# Tuning a helical minibinder against a short-chain dehydrogenase

The starting design is an 85-residue minibinder that rests against a short-chain dehydrogenase, mainly through its first helix and with some support from its third. All structures here are models, and every change in binding is a prediction, not a measurement.

Target sequence: MPSIAIVGAGPGMGLAIARTFGSRGYDVALIARNRAKLDDLVGRLTAEGITAAAFPADVRDHDALTQALKDAATRFGGIDVLEHSPAPSIASVNLTSPSQTSPSDVQGWIDFLLNSAITATQAVLPAMREAGAGTLLFTNGAGSVDPIPMLGNVNPAQAALRNWALNLHKELAGTGIQAAHVAIGVWIGAGGPPEIPTAEAEDIAPLYWDLHTQRDEAERVFTV

Starting binder sequence: MSREERIKAFFELMIEFAKILKDNGDKKLTDDDIDYLADLMVRKGLFSEEDWNAFREVLKSHGFSDEKIEYYRKRIKKYYEEFNK

The two are predicted to dock like this:
């Protein structure tokens, strides 16, 4: 059975991606730090007839993330698709302009967004190279493409992830391994600032299947 | 306020709301919590009907009942009126 590992799995985008792949016969590995929330997501997927399992790990803990991905590979007989979309707790977000951003704040975002993606990729890529097949999908915000001043601390890390992912796509050309960057320019679901356009996660998730199956694009930008 | 300033202000409100819910461990706001959020809304310029409607959607998305949401609206409105004196 093919499998997808979703790093940073939550009830919004992560669950929608899980359903998109799971309804097509993929086994689903969910990686995030809160086991109780992951168990809830597993229960919802299982009720829909999707095989899923939870592998708790904080993406900032690189050894734990690596081990979670190794455990997922053992459980499902490998990982065919890696999707990476960690989302911070909104409670922990600190908005700063570029001129007021500290180096340590930027470094923290680089660690969360870029370094976790590198770690996850290193955990799965060797087996994908041996198989001559695999898919790596990196979810990002639109600030990776078009920065905004209130996210002066986050946008540099988003830009770094984007640059690295696009370069990874170039590196893997001809290997049978797809890598793509996804820039989401909407608020997902309800409860966002009224000035920001919204879309439902279920309307966005088919994009990930397309990138996996069509394999010829390095980047998709989703806007409404 | 500019569009960007309004977005930032609302996001700051969402951050403080999320911190309160994390501390409470449940979908519950005390009167002190609501007064704090109301003060923040006033100081950030988020006291239009559209701003309340947006925050109402945040409350709904977290499973707050219509009865509690109406209670919070009345308390926020009272705080807004007292602040403008």
């Amino acid at each position: 059975m093919p499998s997808i590992a979703i790093v940073g799995a939550g009830p919004g985008m992560g669950l929608a991606i899980a359903r998109t792949f799971g309804s097509r016969g993929y086994d689903v590995a969910l990686i995030a730090r809160n086991r109780a929330k992951l168990d809830d997501l597993v229960g919802r997927l299982t009720a829909e007839g999707i095989t899923a399992a939870a592998f708790p790990a904080d993406v900032r803990d690189h050894d734990a993330l690596t081990q979670a991905l190794k455990d997922a590979a053992t459980r499902f007989g490998g990982i065919d698709v890696l999707e990476h979309s960690p989302a911070p707790s909104i409670a922990s977000v600190n908005l700063t302009s570029p001129s007021q951003t500290s180096p340590s704040d930027v470094q923290g975002w680089i660690d969360f967004l870029l370094n976790s993606a590198i770690t996850a990729t290193q955990a799965v890529l060797p087996a994908m190279r041996e198989a001559g097949a695999g898919t790596l999908l990196f979810t990002n915000g639109a600030g990776s493409v078009d920065p905004i001043p209130m996210l002066g601390n986050v946008n540099p890390a988003q830009a770094a992830l984007r640059n690295w992912a696009l370069n990874l796509h170039k590196e893997l050309a001809g290997t049978g391994i797809q890598a793509a960057h996804v820039a989401i320019g909407v608020w997902i679901g309800a409860g966002g600032p009224p000035e920001i356009p919204t879309a439902e996660a279920e309307d966005i998730a088919p994009l990930y299947w397309d990138l996996h199956t069509q394999r010829d694009e390095a980047e998709r930008v989703f806007t409404v | 306020m500019s569009r960007e300033e309004r977005i930032k202000a609302f996001f700051e409100l969402m951050i403080e709301f999320a911190k309160i819910l994390k501390d409470n461990g449940d979908k519950k706001l005390t009167d002190d919590d609501i007064d704090y959020l109301a003060d923040l809304m006033v100081r950030k310029g988020l006291f239009s009907e559209e701003d309340w409607n947006a925050f109402r959607e945040v409350l709904k998305s977290h499973g707050f009942s219509d009865e509690k949401i109406e209670y919070y609206r009345k308390r926020i409105k009272k705080y807004y009126e007292e602040f403008n004196k």

Most of the target site is made of loops. At one end of helix 1, the binder's R3 and R6 meet the target's E195, R3 through a hydrogen bond to the backbone and R6 through a salt bridge. Next, the binder's I7 lies among the target's M150, P193, E195 and I196, with K8 also against M150.

In the middle of the helix, the binder's F10, F11 and M14 together cover the target's L95, W187 and the loop segment from G192 to P194. Farther along, the binder's I15 touches the target's V93 and L95, and A18 and K19 reach a helical patch formed by the target's I90 and A91. From helix 3, A54 meets the target's P194 and V58 meets its G191.

Each trial makes one or two substitutions in the binder and is compared with the running best, which at first is the starting design.

## The outer reaches of helix 1

Trial 1 makes I15V/E57Y, and predicted affinity falls. The binder's I15 reaches the target's V93 and L95, whereas valine, one carbon shorter, loses L95 and only grazes I90, A91 and V93. On helix 3, tyrosine at 57 skims the target's G191 just as glutamate does. The binder's E4 gains a hydrogen bond to the backbone of the target's M150, and F11 picks up V93. Looser packing at 15 is a plausible cause of the fall, but the two substitutions cannot be judged separately.

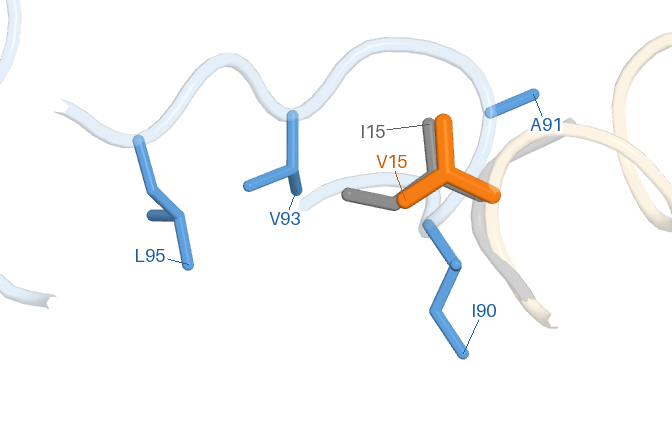
I15V beside the target's I90, A91, V93 and L95, with the old side chain in gray, the new one in orange and target residues in blue. Only one of the repeated predictions is pictured each time, with dashes for its possible hydrogen bonds; the text goes by what most predictions agree on, which may be fewer bonds.

In trial 2, R3K leaves predicted binding essentially unchanged. Lysine still lies against the target's E195 but lacks arginine's hydrogen bond to that residue's backbone. This bond therefore seems dispensable when a long, positively charged side chain remains. The running best keeps R3.

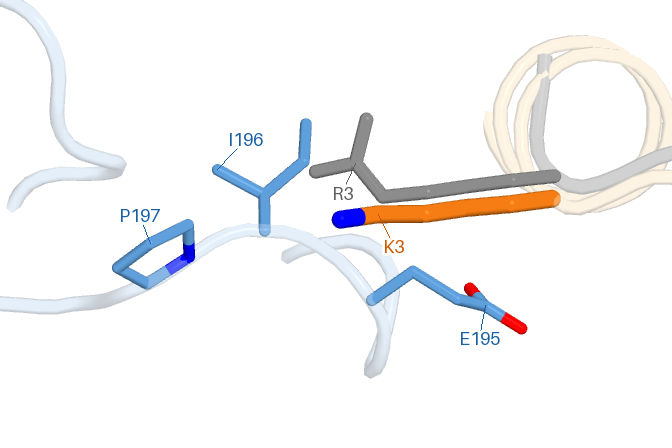
R3K near the target's E195, I196 and P197.

Trial 3, R3E, is predicted to be strongly deleterious. The variant cannot be placed on the target with confidence, so there are no new contacts to read. Glutamate would put a negative charge beside the target's E195, where arginine and lysine both supply a positive one, making repulsion a likely explanation.

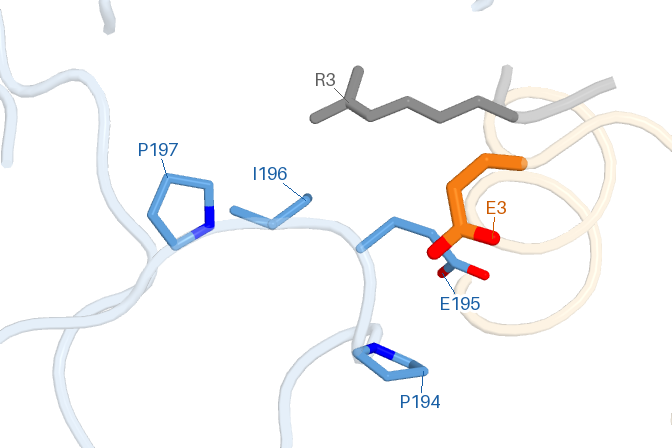
R3E, with the variant laid onto the earlier design's pose, near the target's P194, E195, I196 and P197.

With K19F in trial 4, predicted affinity falls sharply. The binder's K19 rests against the target's A91 at the edge of the site, and the phenylalanine variant has no reliable binding pose. A flexible lysine can lay its carbon chain on the target and keep its charge in water, which a rigid ring cannot imitate. Still, the modest original contact does not explain so large an effect.

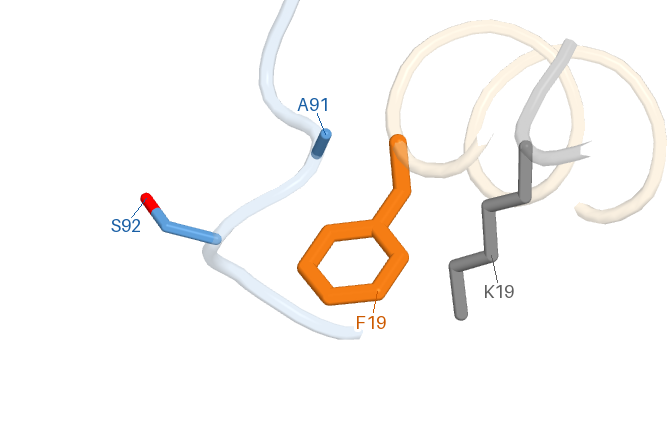
K19F beside the target's A91 and S92.

## The proline loop and the helical patch

Trial 5 introduces A54Q on helix 3, and predicted binding is reduced. Alanine touches the target's P194. Glutamine keeps that contact, adds P193 and forms a hydrogen bond to the backbone of G192, while the binder's R3 gains a salt bridge with E195. However, the binder's I7 comes away from the target's M150 and P193, and F10 from G192. The longer side chain may make its contacts at the expense of helix 1, a reminder to look beyond the substituted residue.

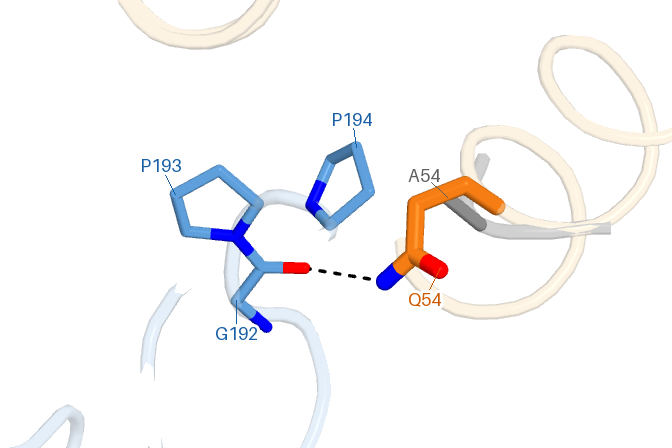
A54Q against the target's G192, P193 and P194.

F10I, in trial 6, lowers predicted affinity. The phenylalanine ring spans the target's G192, P193 and P194, but isoleucine reaches only P193, which the binder's I7 now loses. Aromatic faces sit well against proline rings and the exposed backbone of glycine, and a smaller, branched side chain probably cannot cover the same surface.

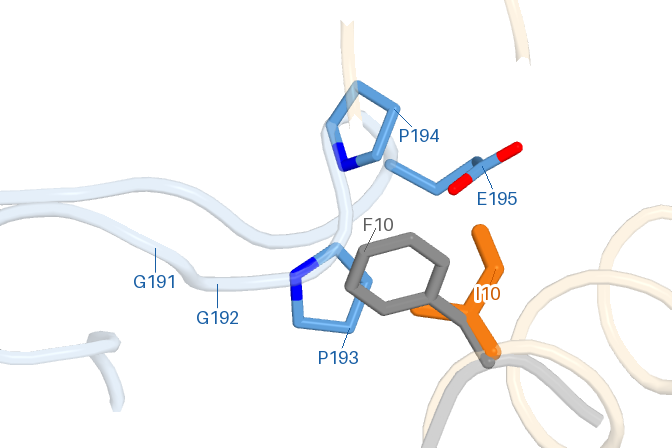
F10I along the target's loop from G191 to E195.

Trial 7 makes A18L, which is predicted to be deleterious. Leucine touches the same target residues as alanine, I90 and A91, so its bulk brings no new partner. Meanwhile the binder's I7 and M14 lose the target's P193, and I15 loses V93. Losses spread along the helix suggest that the larger side chain props it away from the surface. The starting design remains the running best.

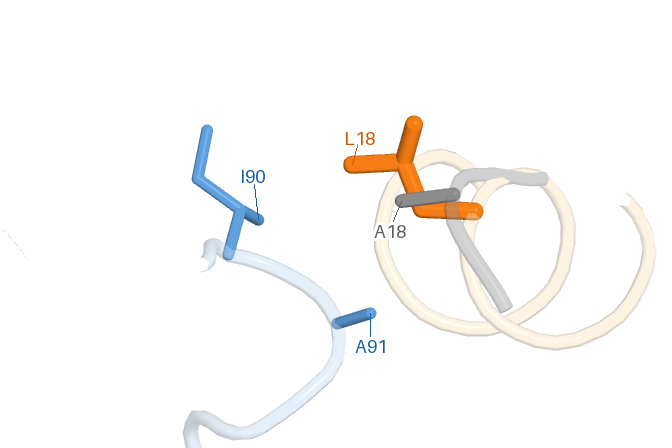
A18L facing the target's I90 and A91.

## The middle of helix 1 and its flanks

Trial 8 makes M14L, and predicted affinity rises. Methionine touches the target's W187, G192 and P193, while leucine keeps only W187. On helix 3, the binder's S61 gains a contact with the target's A190. These contacts alone do not explain the improvement. Leucine is similarly hydrophobic, favors helices and has less flexibility to lose on binding, which may suit the spot beside the tryptophan. M14L is carried forward into the new running best.

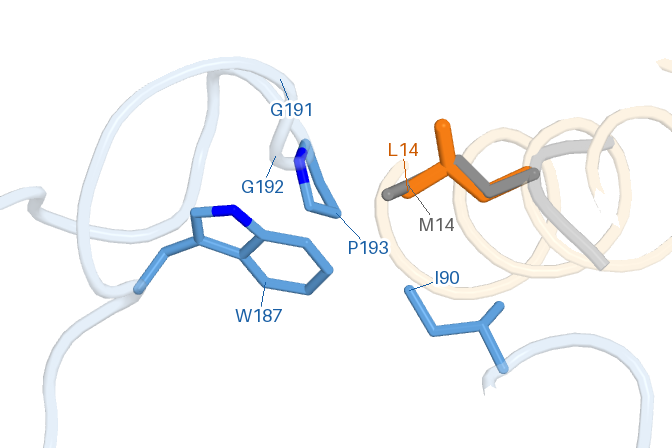
M14L among the target's I90, W187, G191, G192 and P193.

In trial 9, F11H greatly reduces predicted binding. In the running best, the binder's F11 lies against the target's L95, and with histidine there the model finds no dependable placement. Histidine keeps a ring but adds polar nitrogens, which are probably costly to remove from water in such nonpolar surroundings.

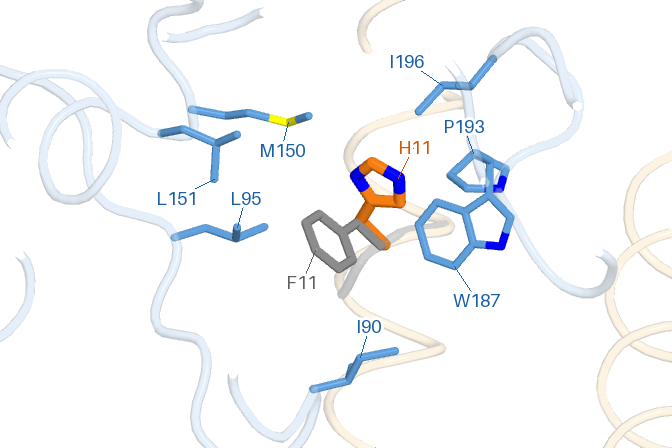
F11H, with the variant laid onto the earlier design's pose, among target residues including L95, M150, W187 and P193.

Predicted affinity falls with I15A in trial 10. Alanine gives up isoleucine's contacts with the target's V93 and L95 and only brushes I90 and A91. Its neighbors adjust: the binder's F11 gains the target's I90 and V93, and L14 gains I90, while A18 loses it. This rearrangement apparently fails to make up for the missing side chain. The result also shows that shortening position 15 is unfavorable without any change at 57.

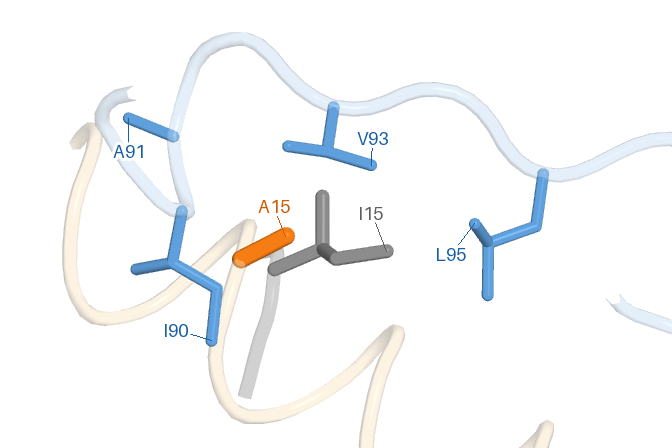
I15A near the target's I90, A91, V93 and L95.

Trial 11 repeats R3K, now alongside L14, and the substitution is predicted to be neutral. Once more, lysine stays against the target's E195 without the backbone hydrogen bond. Agreement across both backgrounds supports the idea that charge matters more here than that bond. R3 is retained.

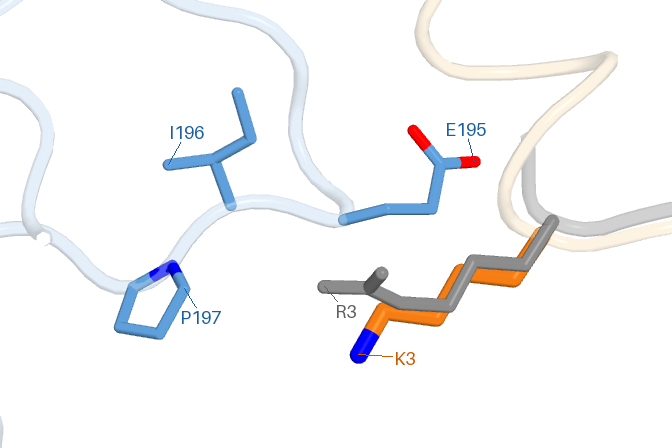
R3K beside the target's E195, I196 and P197.

L14N, in trial 12, brings a steep fall in predicted affinity. Asparagine loses leucine's contact with the target's W187 and makes only glancing contact with I90 and G191. The binder's F10 also loses the target's P194, and S61 loses A190, although E4 gains P149 and E50 gains P194. Asparagine is near leucine in size but is polar and less suited to a helix. Taken with methionine and leucine, it suggests that position 14 needs a hydrophobic side chain that reaches W187.

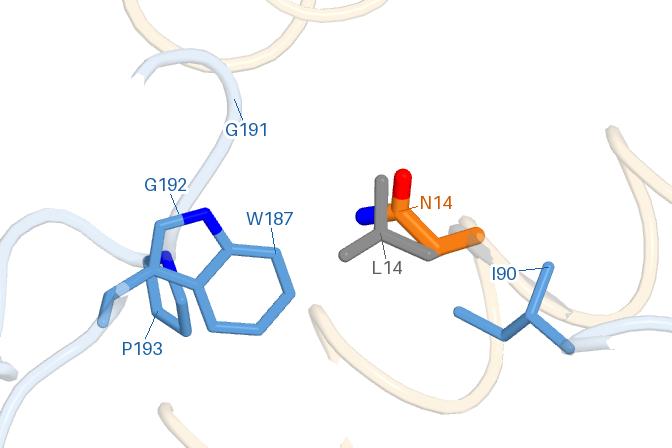
L14N among the target's I90, W187, G191, G192 and P193.

Trial 13 makes I15F, and predicted binding is reduced. Phenylalanine keeps the target's V93 but not L95. The binder's F11 also leaves L95 and meets M150, W187 and P193 instead, while I7 loses P193. Every replacement tried at 15, smaller or larger, loses that position's contact with L95, so isoleucine's shape seems to count as well as its hydrophobicity.

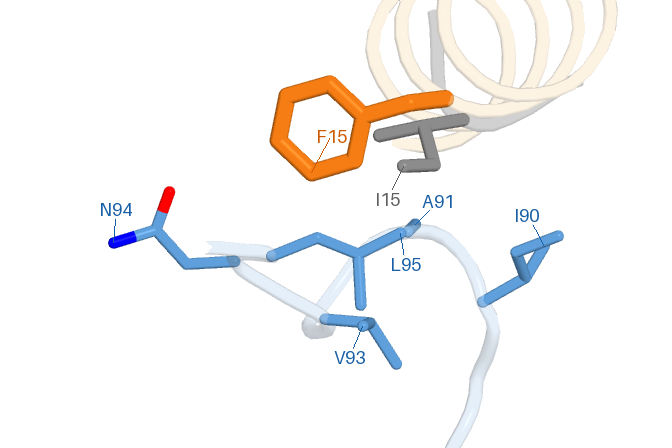
I15F beside the target's I90, A91, V93, N94 and L95.

## Where helices 1 and 3 flank the loop

The pair F10S/V58I in trial 14 is predicted to be deleterious. Serine at 10 keeps only the target's P193, giving up G192 and P194, while isoleucine at 58 touches G191 as valine does. The binder's I7 loses P193, although F11 gains W187 and L14 gains I90. The pattern around the prolines matches that of F10I, which points to the missing ring, but the effect of V58I alone is unknown.

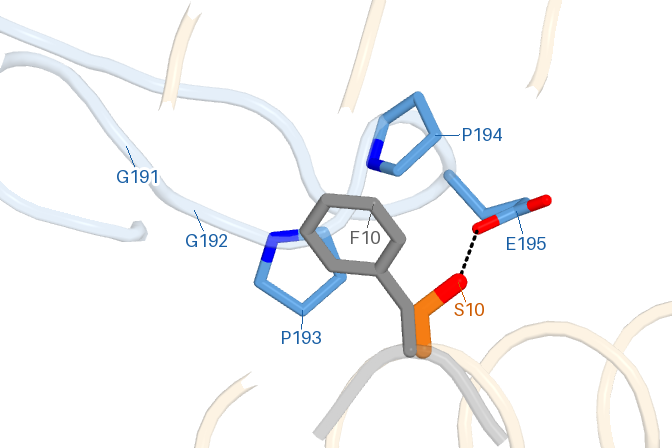
F10S along the target's loop from G191 to E195.

Trial 15 combines F11L/A54S, and predicted binding is improved. Where the running best's F11 touches only the target's L95, leucine reaches L95, W187 and P193. Serine at 54 trades alanine's contact with P194 for a hydrogen bond to the backbone of G192. Glutamine makes that bond too, but serine may be small enough to do so without disturbing I7 and F10.

Elsewhere, the binder's E4 gains the target's M150 and E50 gains P194, while S61 loses A190 and D51 comes close to the like-charged E195. Since neither substitution is tried alone, the credit belongs to the pair, and both are carried forward.

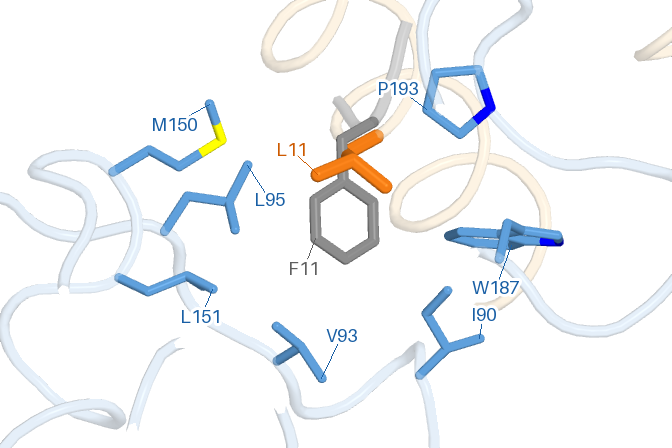
F11L among target residues including L95, M150, W187 and P193.

## What the target wants

The best design overall is F11L/M14L/A54S. It has a confidently modelled interface and higher predicted affinity than the starting design.

Final binder sequence: MSREERIKAFLELLIEFAKILKDNGDKKLTDDDIDYLADLMVRKGLFSEEDWNSFREVLKSHGFSDEKIEYYRKRIKKYYEEFNK

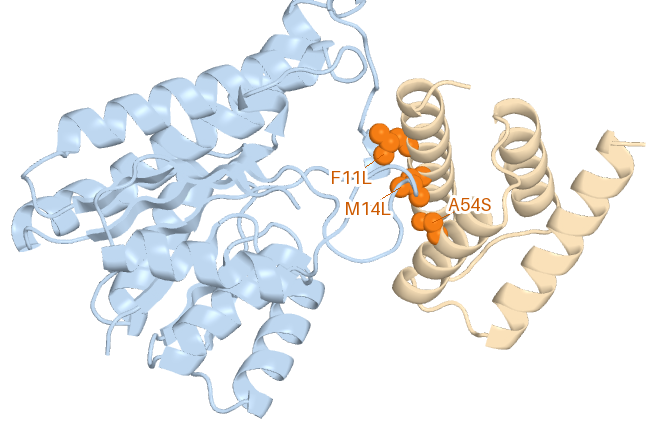
The whole final complex, with the target in pale blue, the binder in pale orange and the side chains that differ from the start as orange spheres.

The predictions favor a closely fitted hydrophobic stripe on binder helix 1. It has an aromatic ring at 10 over the target's G192 to P194, leucine at 14 against W187, and isoleucine at 15 against V93 and L95. Position 11 suits a nonpolar side chain, and leucine there does well when paired with a small serine at 54 that bonds to the target's G192 backbone. The binder's I7 is never varied, but its contact with the target's P193 disappears in several poorer designs and looks worth preserving.

At the edges, the predictions favor arginine or lysine at binder position 3 near the target's E195, where R6 keeps its salt bridge. They also favor a small residue at 18 and the original lysine at 19, facing the target's I90 and A91. They argue against a negative charge at 3, polar side chains at 11 or 14, loss of the ring at 10, resizing 15, and added bulk such as leucine at 18, phenylalanine at 19 or glutamine at 54.